The binder covers a broad surface of an OB-fold protein from Paracandidimonas soli, running across the face of several strands and onto the loops beside them. Aromatic and aliphatic side chains mingle there with polar and charged ones.

The target's sequence: MSHLATPYPQPERNDFNAPMLDAWTRGELCLQQCKACHHKVYFPRLQCPECWSAELEWKTLSGRGKIVSFAIVHKHVHASFAEEAPSVFAEILLEEGWPMLARVIADPPGKVKTGMQVELVPAAQAGRFPLPTFQLRA

The starting binder, a helical miniprotein of 94 residues: QKEKSFEEIVETFFSLFEKYSDRIFEVAKKNPSLLRWFKYLYDTLKEIARNPEKYKSDIYIFMEAWIILLLLINDASDDGFDEILEEFREEFYQ

Here is the predicted structure of the unmutated complex.
Amino acid sequence: MSHLATPYPQPERNDFNAPMLDAWTRGELCLQQCKACHHKVYFPRLQCPECWSAELEWKTLSGRGKIVSFAIVHKHVHASFAEEAPSVFAEILLEEGWPMLARVIADPPGKVKTGMQVELVPAAQAGRFPLPTFQLRA
Amino acid sequence: QKEKSFEEIVETFFSLFEKYSDRIFEVAKKNPSLLRWFKYLYDTLKEIARNPEKYKSDIYIFMEAWIILLLLINDASDDGFDEILEEFREEFYQ
């Protein structure tokens, strides 16, 4: 029923989030690192949260990491995802050392455990969730 | 069906943060990585509030990162965070 499916809010593409969003449409993961203090930045920003430097550079990463912690979610905050429950959301530590919060696609969700390896899913395969999404790696 | 302005979104986040910060902190301190994420996103909200013209279009990415964090904290909580999640739904997604 179309009137029961509420669209999930989508990020508006802009100058400082575009490299991450554009990379994901290509199946790639790009995140920022501060050139001055080397802080690894997850949330796209104009300035480093540690030292306030504007000298942030984009790094293309492997898209591989491991689950640090996770939750299995049976009722989403946003109704547009109701049909995707149950869902897995996780803290992910990328192999390059960036931390992330992300959805993890797993079937069944109950097989997910801390320490499992994950890999980036191309945006076209992530459903309606608007941020880089991962799946379990064999 | 009135959409919030950027300023109203930021004010609503701060209001919800102050209302629930002690509960979020209590759960997050039992899991050091969740505590780091809570502090990171709170500092990010302060940066957004100080630079509204620079971050205006990014607020939705911030909302989604917060939603994920709240979901992880809800799973870690014995008492649950369902009322916090429901209040976010009422404030932003009605």

Nothing here is measured in a lab, so every structure and outcome is a computed prediction. Each candidate changes the running best, initially the starting binder, and is compared with it.

How would binding shift if the binder took on Thr44Val and Ile68Met? Thr44, in helix 2, rests on target Phe43 and hydrogen-bonds to target Arg45, while Ile68, in helix 3, lies against target Phe89 and Leu101. Binding would probably not shift, and neither change is kept. Val44 still touches both partners without the hydrogen bond, and Met68 also reaches target Ala102 and Phe129. Both sites seem to accept these nonpolar replacements, though opposing effects could cancel.

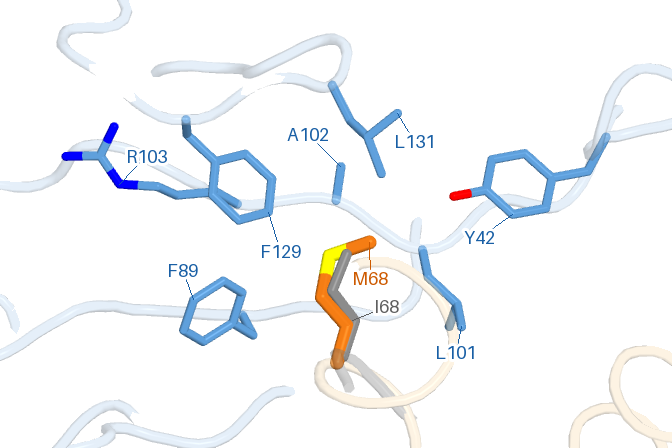
Ile68Met beside target Phe89, Leu101, Ala102 and Phe129, with the old side chain gray, the new one orange and the target's residues blue. In every panel, a dashed line is a polar contact in that particular model; the text goes by what most predictions agree on, which may be fewer bonds.

Is Tyr40Met expected to enhance or reduce affinity? Tyr40, in helix 2, lies against target Phe43 and Pro49 and hydrogen-bonds to the backbone of that phenylalanine. The change is expected to reduce affinity and is dropped. Met40 finds no lasting contact, probably because a flexible chain replaces neither the flat ring nor its hydroxyl.

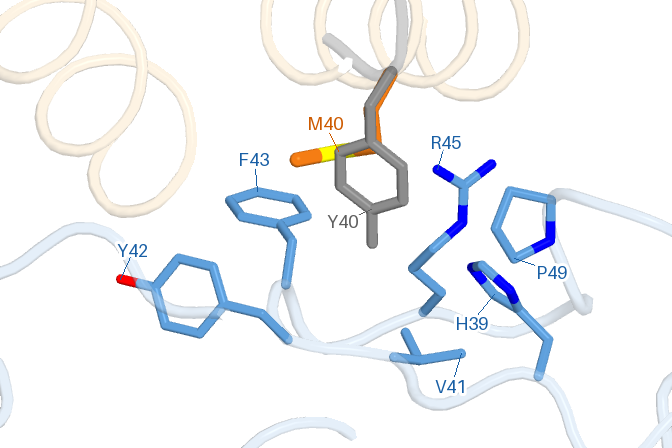
Tyr40Met near target Tyr42, Phe43 and Pro49.

Does a candidate with Asp78Gly, at a binder loop position with no stable target contact, outperform the running best? It is predicted to, and it becomes the running best. Gly78 makes no stable contact either, but binder Tyr40 now reaches target Arg45, and binder Glu64 hydrogen-bonds to target Tyr8. Glycine allows backbone angles that other residues resist, so it may help the helices settle, though the contacts do not establish a cause.

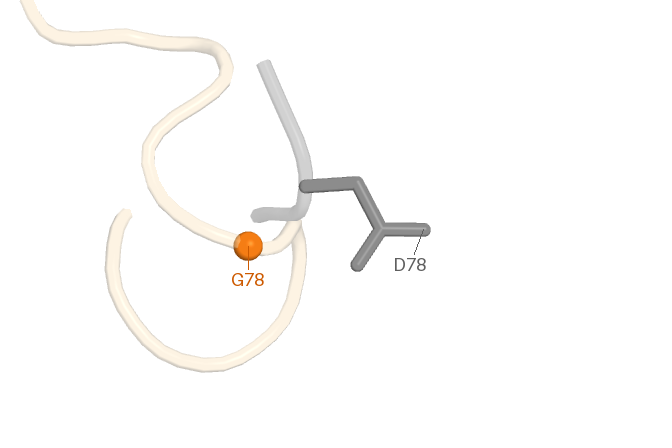
Asp78Gly, with no target residue near enough to be drawn.

Does Glu47Leu improve binding, or is it a liability? Glu47, in helix 2, forms a salt bridge with target Arg45 and a hydrogen bond to the backbone of target Leu46. The change is a predicted liability and is discarded. Leu47 only grazes target Arg45, Gln47 and Trp52. The likely cost is the lost carboxylate, since leucine offers neither charge nor a hydrogen-bonding side chain.

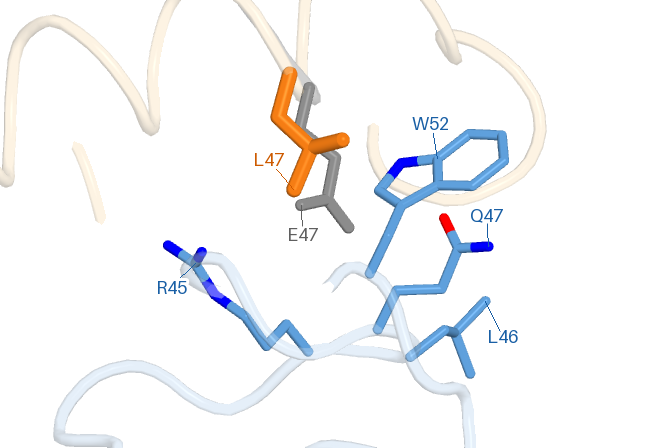
Glu47Leu beside target Arg45, Leu46, Gln47 and Trp52.

What do Trp37Thr and Tyr55Val together do to affinity? Trp37, in helix 2, sits among target Tyr42, Glu91, Pro99, Met100 and Leu101, hydrogen-bonding to the glutamate. Tyr55, in helix 3, touches target Arg45 and Leu46 and bonds to the leucine's backbone. The pair sharply lowers predicted affinity and is rejected. No reliable bound arrangement emerges. Both replacements are probably too short to reach the old partners, but their effects cannot be separated.

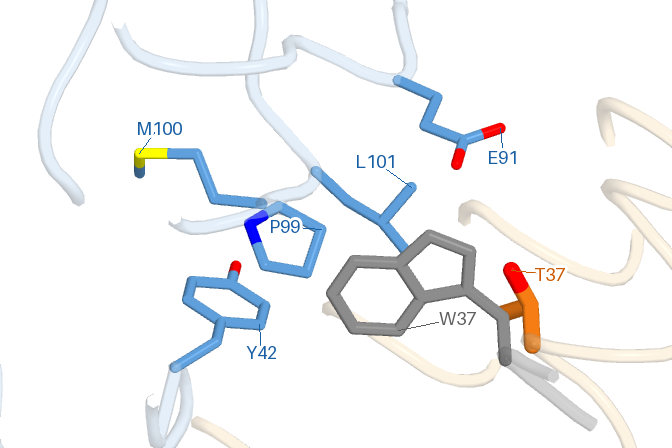
Trp37Thr near target Tyr42, Glu91, Pro99, Met100 and Leu101.

Which word fits binding after Tyr93Ile, stronger or weaker? Tyr93, in helix 4, leans on target Val77 and His78. The prediction is weaker, so tyrosine stays. Ile93 touches only the valine, and binder Leu85 loses its own contact with that residue. A broad ring seems to cover this target loop better than a compact, branched chain.

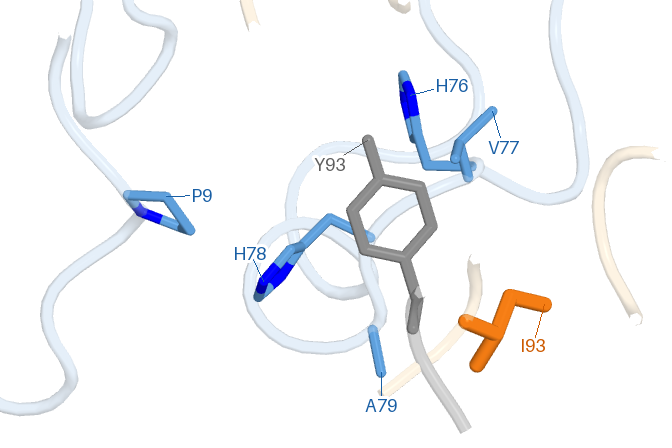
Tyr93Ile beside target Val77 and His78.

How would binding respond to Ile68Lys, where the binder's isoleucine now nestles against target Phe89, Leu101, Ala102 and Phe129? It would likely weaken greatly, and the candidate is set aside. The complex cannot be modelled with confidence. Since methionine fitted here, the probable trouble is burying a charge among oily side chains.

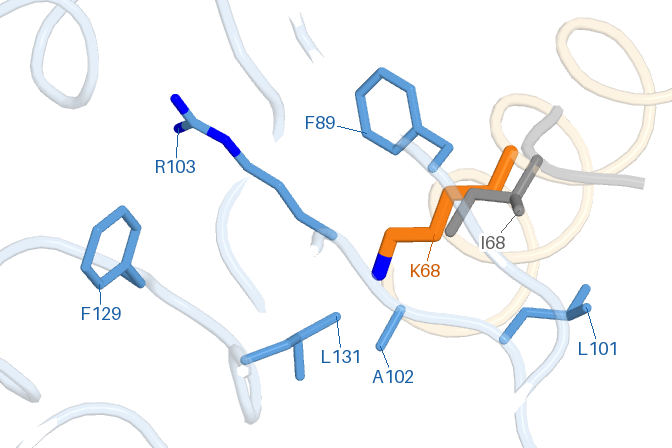
Ile68Lys near target Phe89, Leu101, Ala102 and Phe129.

Should Thr44Asn, replacing a helix 2 residue that hydrogen-bonds to target Arg45, enhance or reduce affinity? A large reduction is expected, so threonine remains. No dependable placement of the binder is found. Valine was tolerated in the earlier pair, which suggests that threonine's compact, branched shape matters more than its hydrogen bond. Asparagine lacks that shape and is more polar.

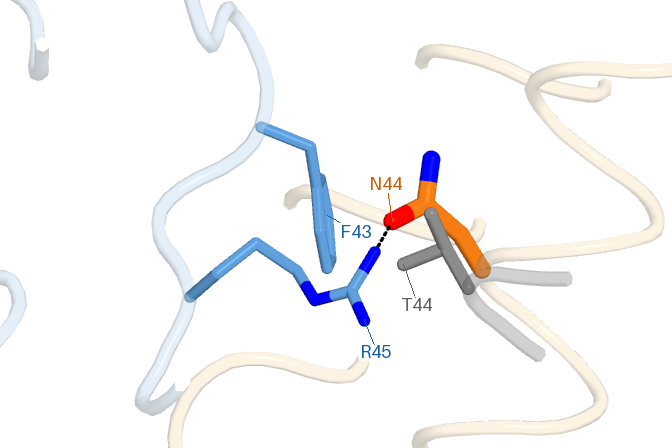
Thr44Asn beside target Phe43 and Arg45.

Would Tyr40Met combined with Tyr60Trp beat the running best? Binder Tyr40 now bonds to the backbone of target Tyr42 and Phe43, and Tyr60, in helix 3, rests on target Pro9. No, the candidate is predicted to fall far short and is dropped. Its position on the target becomes uncertain. Met40 was already unfavorable alone, and the bulkier Trp60 may add to the damage, but it is not tested separately.

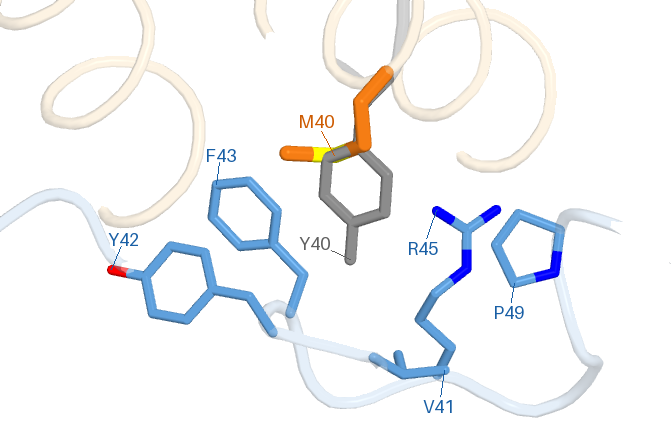
Tyr40Met near target Tyr42, Phe43, Arg45 and Pro49.

Is Ile61Met a help or a liability? Ile61, in helix 3, contacts target Pro11, Phe43 and Leu131. The change improves predicted binding and joins the running best. Met61 keeps the proline and leucine and reaches target Pro130, while binder Tyr55 picks up target Phe43. A longer, unbranched side chain may mold itself better to this nonpolar hollow.

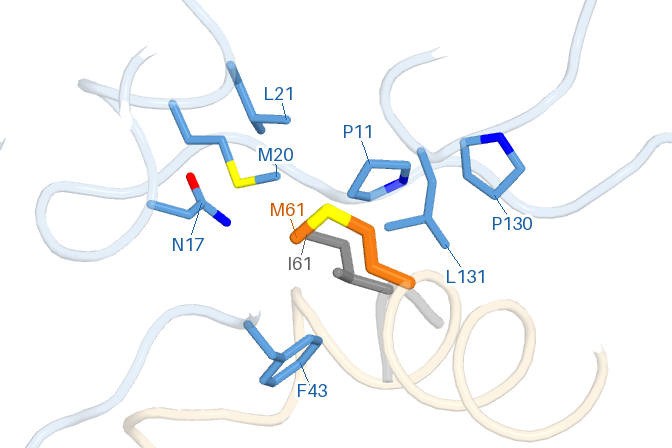
Ile61Met among target Pro11, Met20, Phe43, Pro130 and Leu131.

What does Asp43Ser do to affinity, given that this helix 2 aspartate only brushes target Arg45? It leaves predicted affinity about unchanged and is not adopted. Ser43 hydrogen-bonds to the arginine, but such a bond at the rim probably gains little over bonding to water.

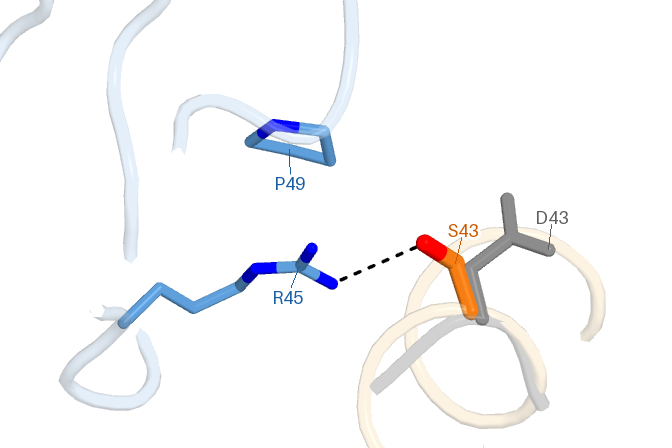
Asp43Ser beside target Arg45 and Pro49.

Is binding stronger or weaker with Ile68Met alone, at the helix 3 site facing target Phe89, Leu101, Ala102 and Phe129? Neither: it is computed to be about equal, and isoleucine stays. Met68 touches the same residues, suggesting that this patch needs nonpolar bulk but is flexible about its shape.

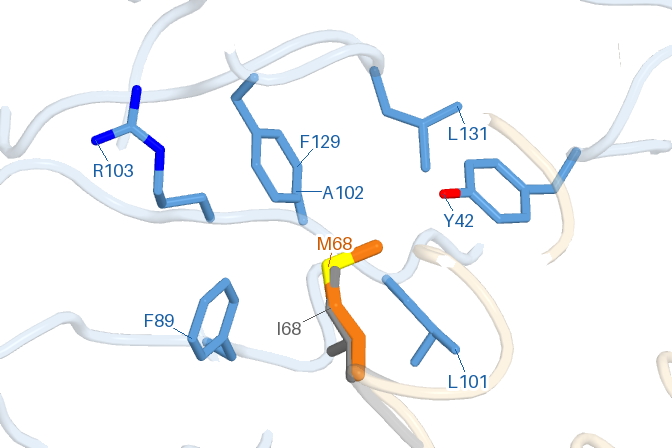
Ile68Met among target Phe89, Leu101, Ala102 and Phe129.

How would binding shift with Glu47Lys, at the binder glutamate that pairs with target Arg45 and bonds to the backbone of target Leu46? It would probably weaken drastically, and the change is rejected. No trustworthy complex results. Reversing the charge presumably turns attraction to the arginine into repulsion, which would explain a heavier penalty than leucine's.

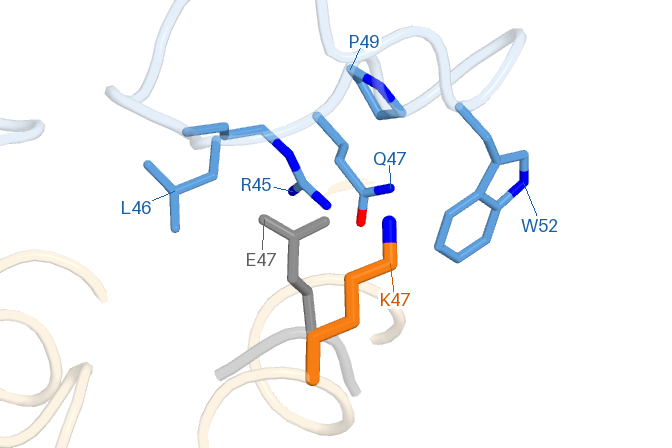
Glu47Lys near target Arg45, Leu46 and Gln47.

Are Asp43Phe and Phe62Glu together expected to enhance or reduce affinity? Binder Asp43 skims target Arg45, while Phe62, in helix 3, lies against target Phe43. They are expected to reduce it greatly, and neither is kept. The binder has no convincing bound position. Swapping a ring for a charge beside the target's phenylalanine is a plausible cause, but the new bulk at binder position 43 could also contribute.

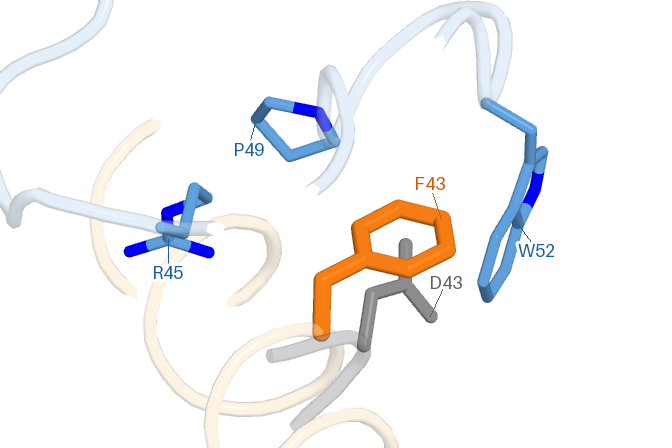
Asp43Phe near target Arg45, Pro49 and Trp52.

Does Glu47Met, replacing the binder's link to target Arg45 and Leu46, outperform the running best? No, it is predicted to underperform, so glutamate stays. Met47 still lies along the arginine but makes neither the salt bridge nor the backbone hydrogen bond. Taken with leucine and lysine, this points to a need for the carboxylate itself.

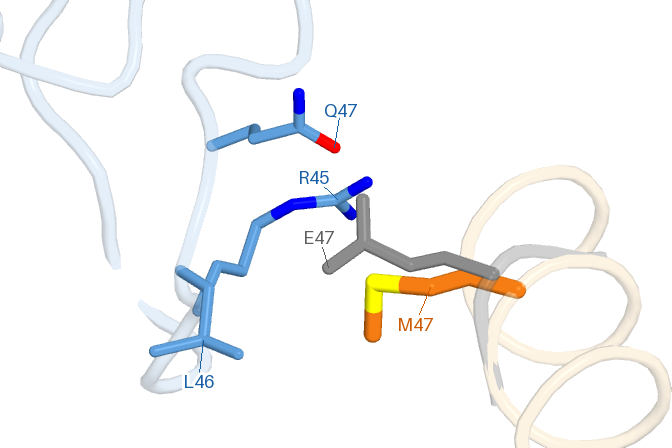
Glu47Met beside target Arg45, Leu46 and Gln47.

Do Trp37His and Asp75Lys improve binding, or are they a liability? Binder Trp37 fills the site lined by target Tyr42, Glu91 and Pro99 through Leu101, and Asp75, in helix 3, touches target Ala71. The pair improves modelled binding, and both are carried forward. His37 keeps tryptophan's partners and adds a hydrogen bond to target Tyr42, while binder Lys75 still touches the alanine. A smaller, more polar ring may suit this partly polar site, but neither change can be credited alone.

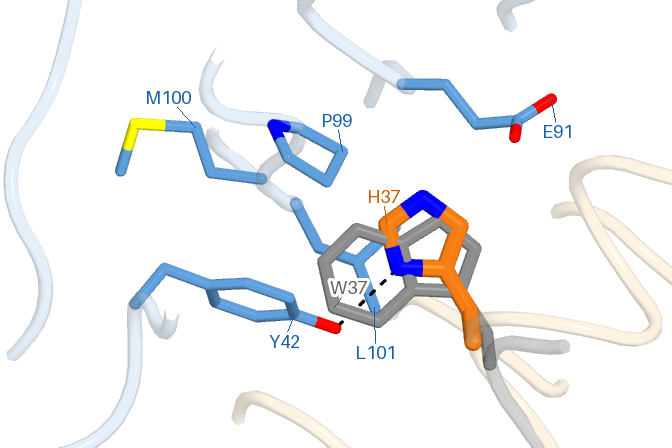
Trp37His among target Tyr42, Glu91, Pro99, Met100 and Leu101.

What happens to affinity with Asp58Leu, which replaces a helix 3 residue hydrogen-bonded to target Asn17? Predicted affinity stays about level, and aspartate is retained. Leu58 lies against target Phe16, Asn17, Phe43 and Pro44, while binder Ser57 takes over the bond to the asparagine. The new packing may simply offset what is lost.

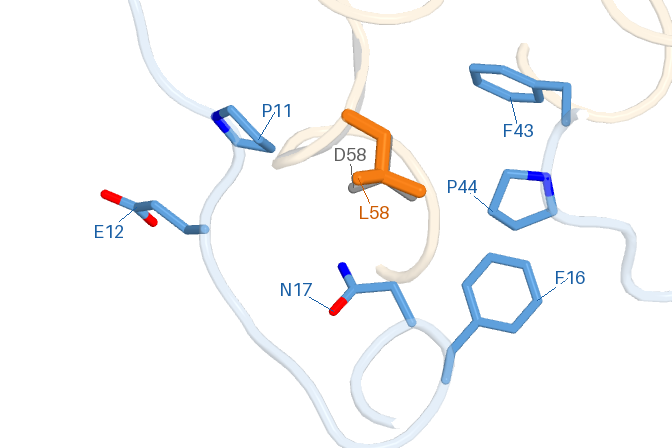
Asp58Leu beside target Phe16, Asn17, Phe43 and Pro44.

Stronger or weaker: which describes Tyr93Phe, where the binder's tyrosine now meets target Tyr8, Val77 and His78? Neither, as predicted binding is about equal, and the running best stands. Phe93 loses the target tyrosine but keeps the valine and histidine. Alongside the isoleucine result, this suggests that the ring matters more than the hydroxyl.

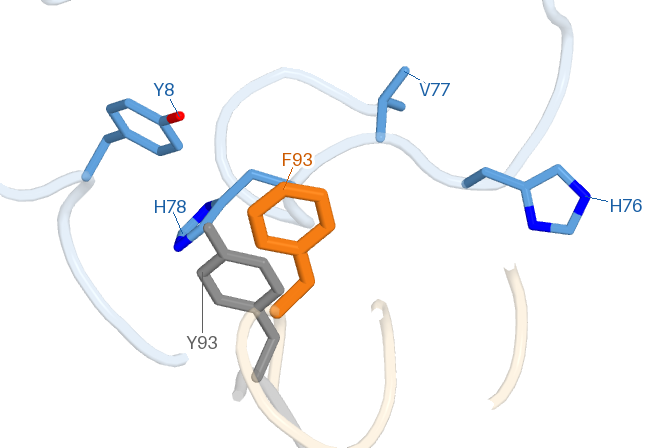
Tyr93Phe near target Tyr8, Val77 and His78.

The best design overall carries Asp78Gly, Ile61Met, Trp37His and Asp75Lys. It is predicted to bind far better than the starting binder, with a confidently modelled interface.

Its sequence: QKEKSFEEIVETFFSLFEKYSDRIFEVAKKNPSLLRHFKYLYDTLKEIARNPEKYKSDIYMFMEAWIILLLLINKASGDGFDEILEEFREEFYQ

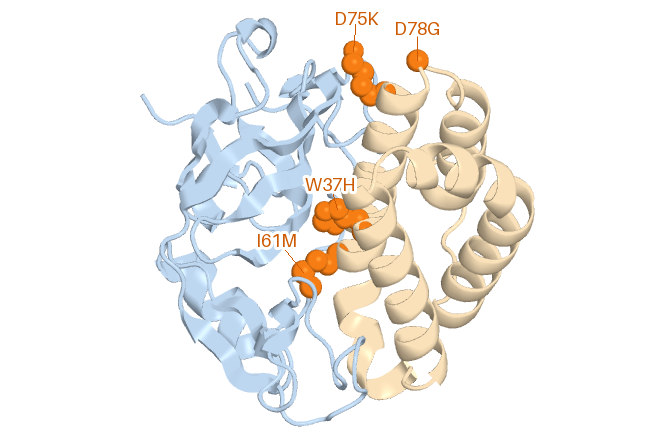
The final complex, with the target pale blue, the binder pale orange and the side chains that differ from the start shown as orange spheres.

For this target, the predictions favor a nonpolar center bordered by well-placed polar groups. On helix 2, they favor tyrosine at 40 to grip the backbone around target Phe43, a compact branched residue at 44, and glutamate at 47 facing target Arg45. Position 37 suits a hydrogen-bonding ring near target Glu91, with histidine favored in combination with binder Lys75.

On helix 3, they favor methionine at 61 and isoleucine or methionine at 68, against target Phe89 and Leu101. The binder's rings at 55 and 62 are worth keeping, although each was replaced only within a pair. Beyond that helix, glycine is favored at 78 and an aromatic ring at 93, over target Val77 and His78. Binder positions 43 and 58 have some latitude, accepting serine and leucine respectively without predicted gain.

The predictions argue against lysine at 68, a positive or nonpolar side chain at 47, asparagine at 44, and giving up the rings at 40 and 93.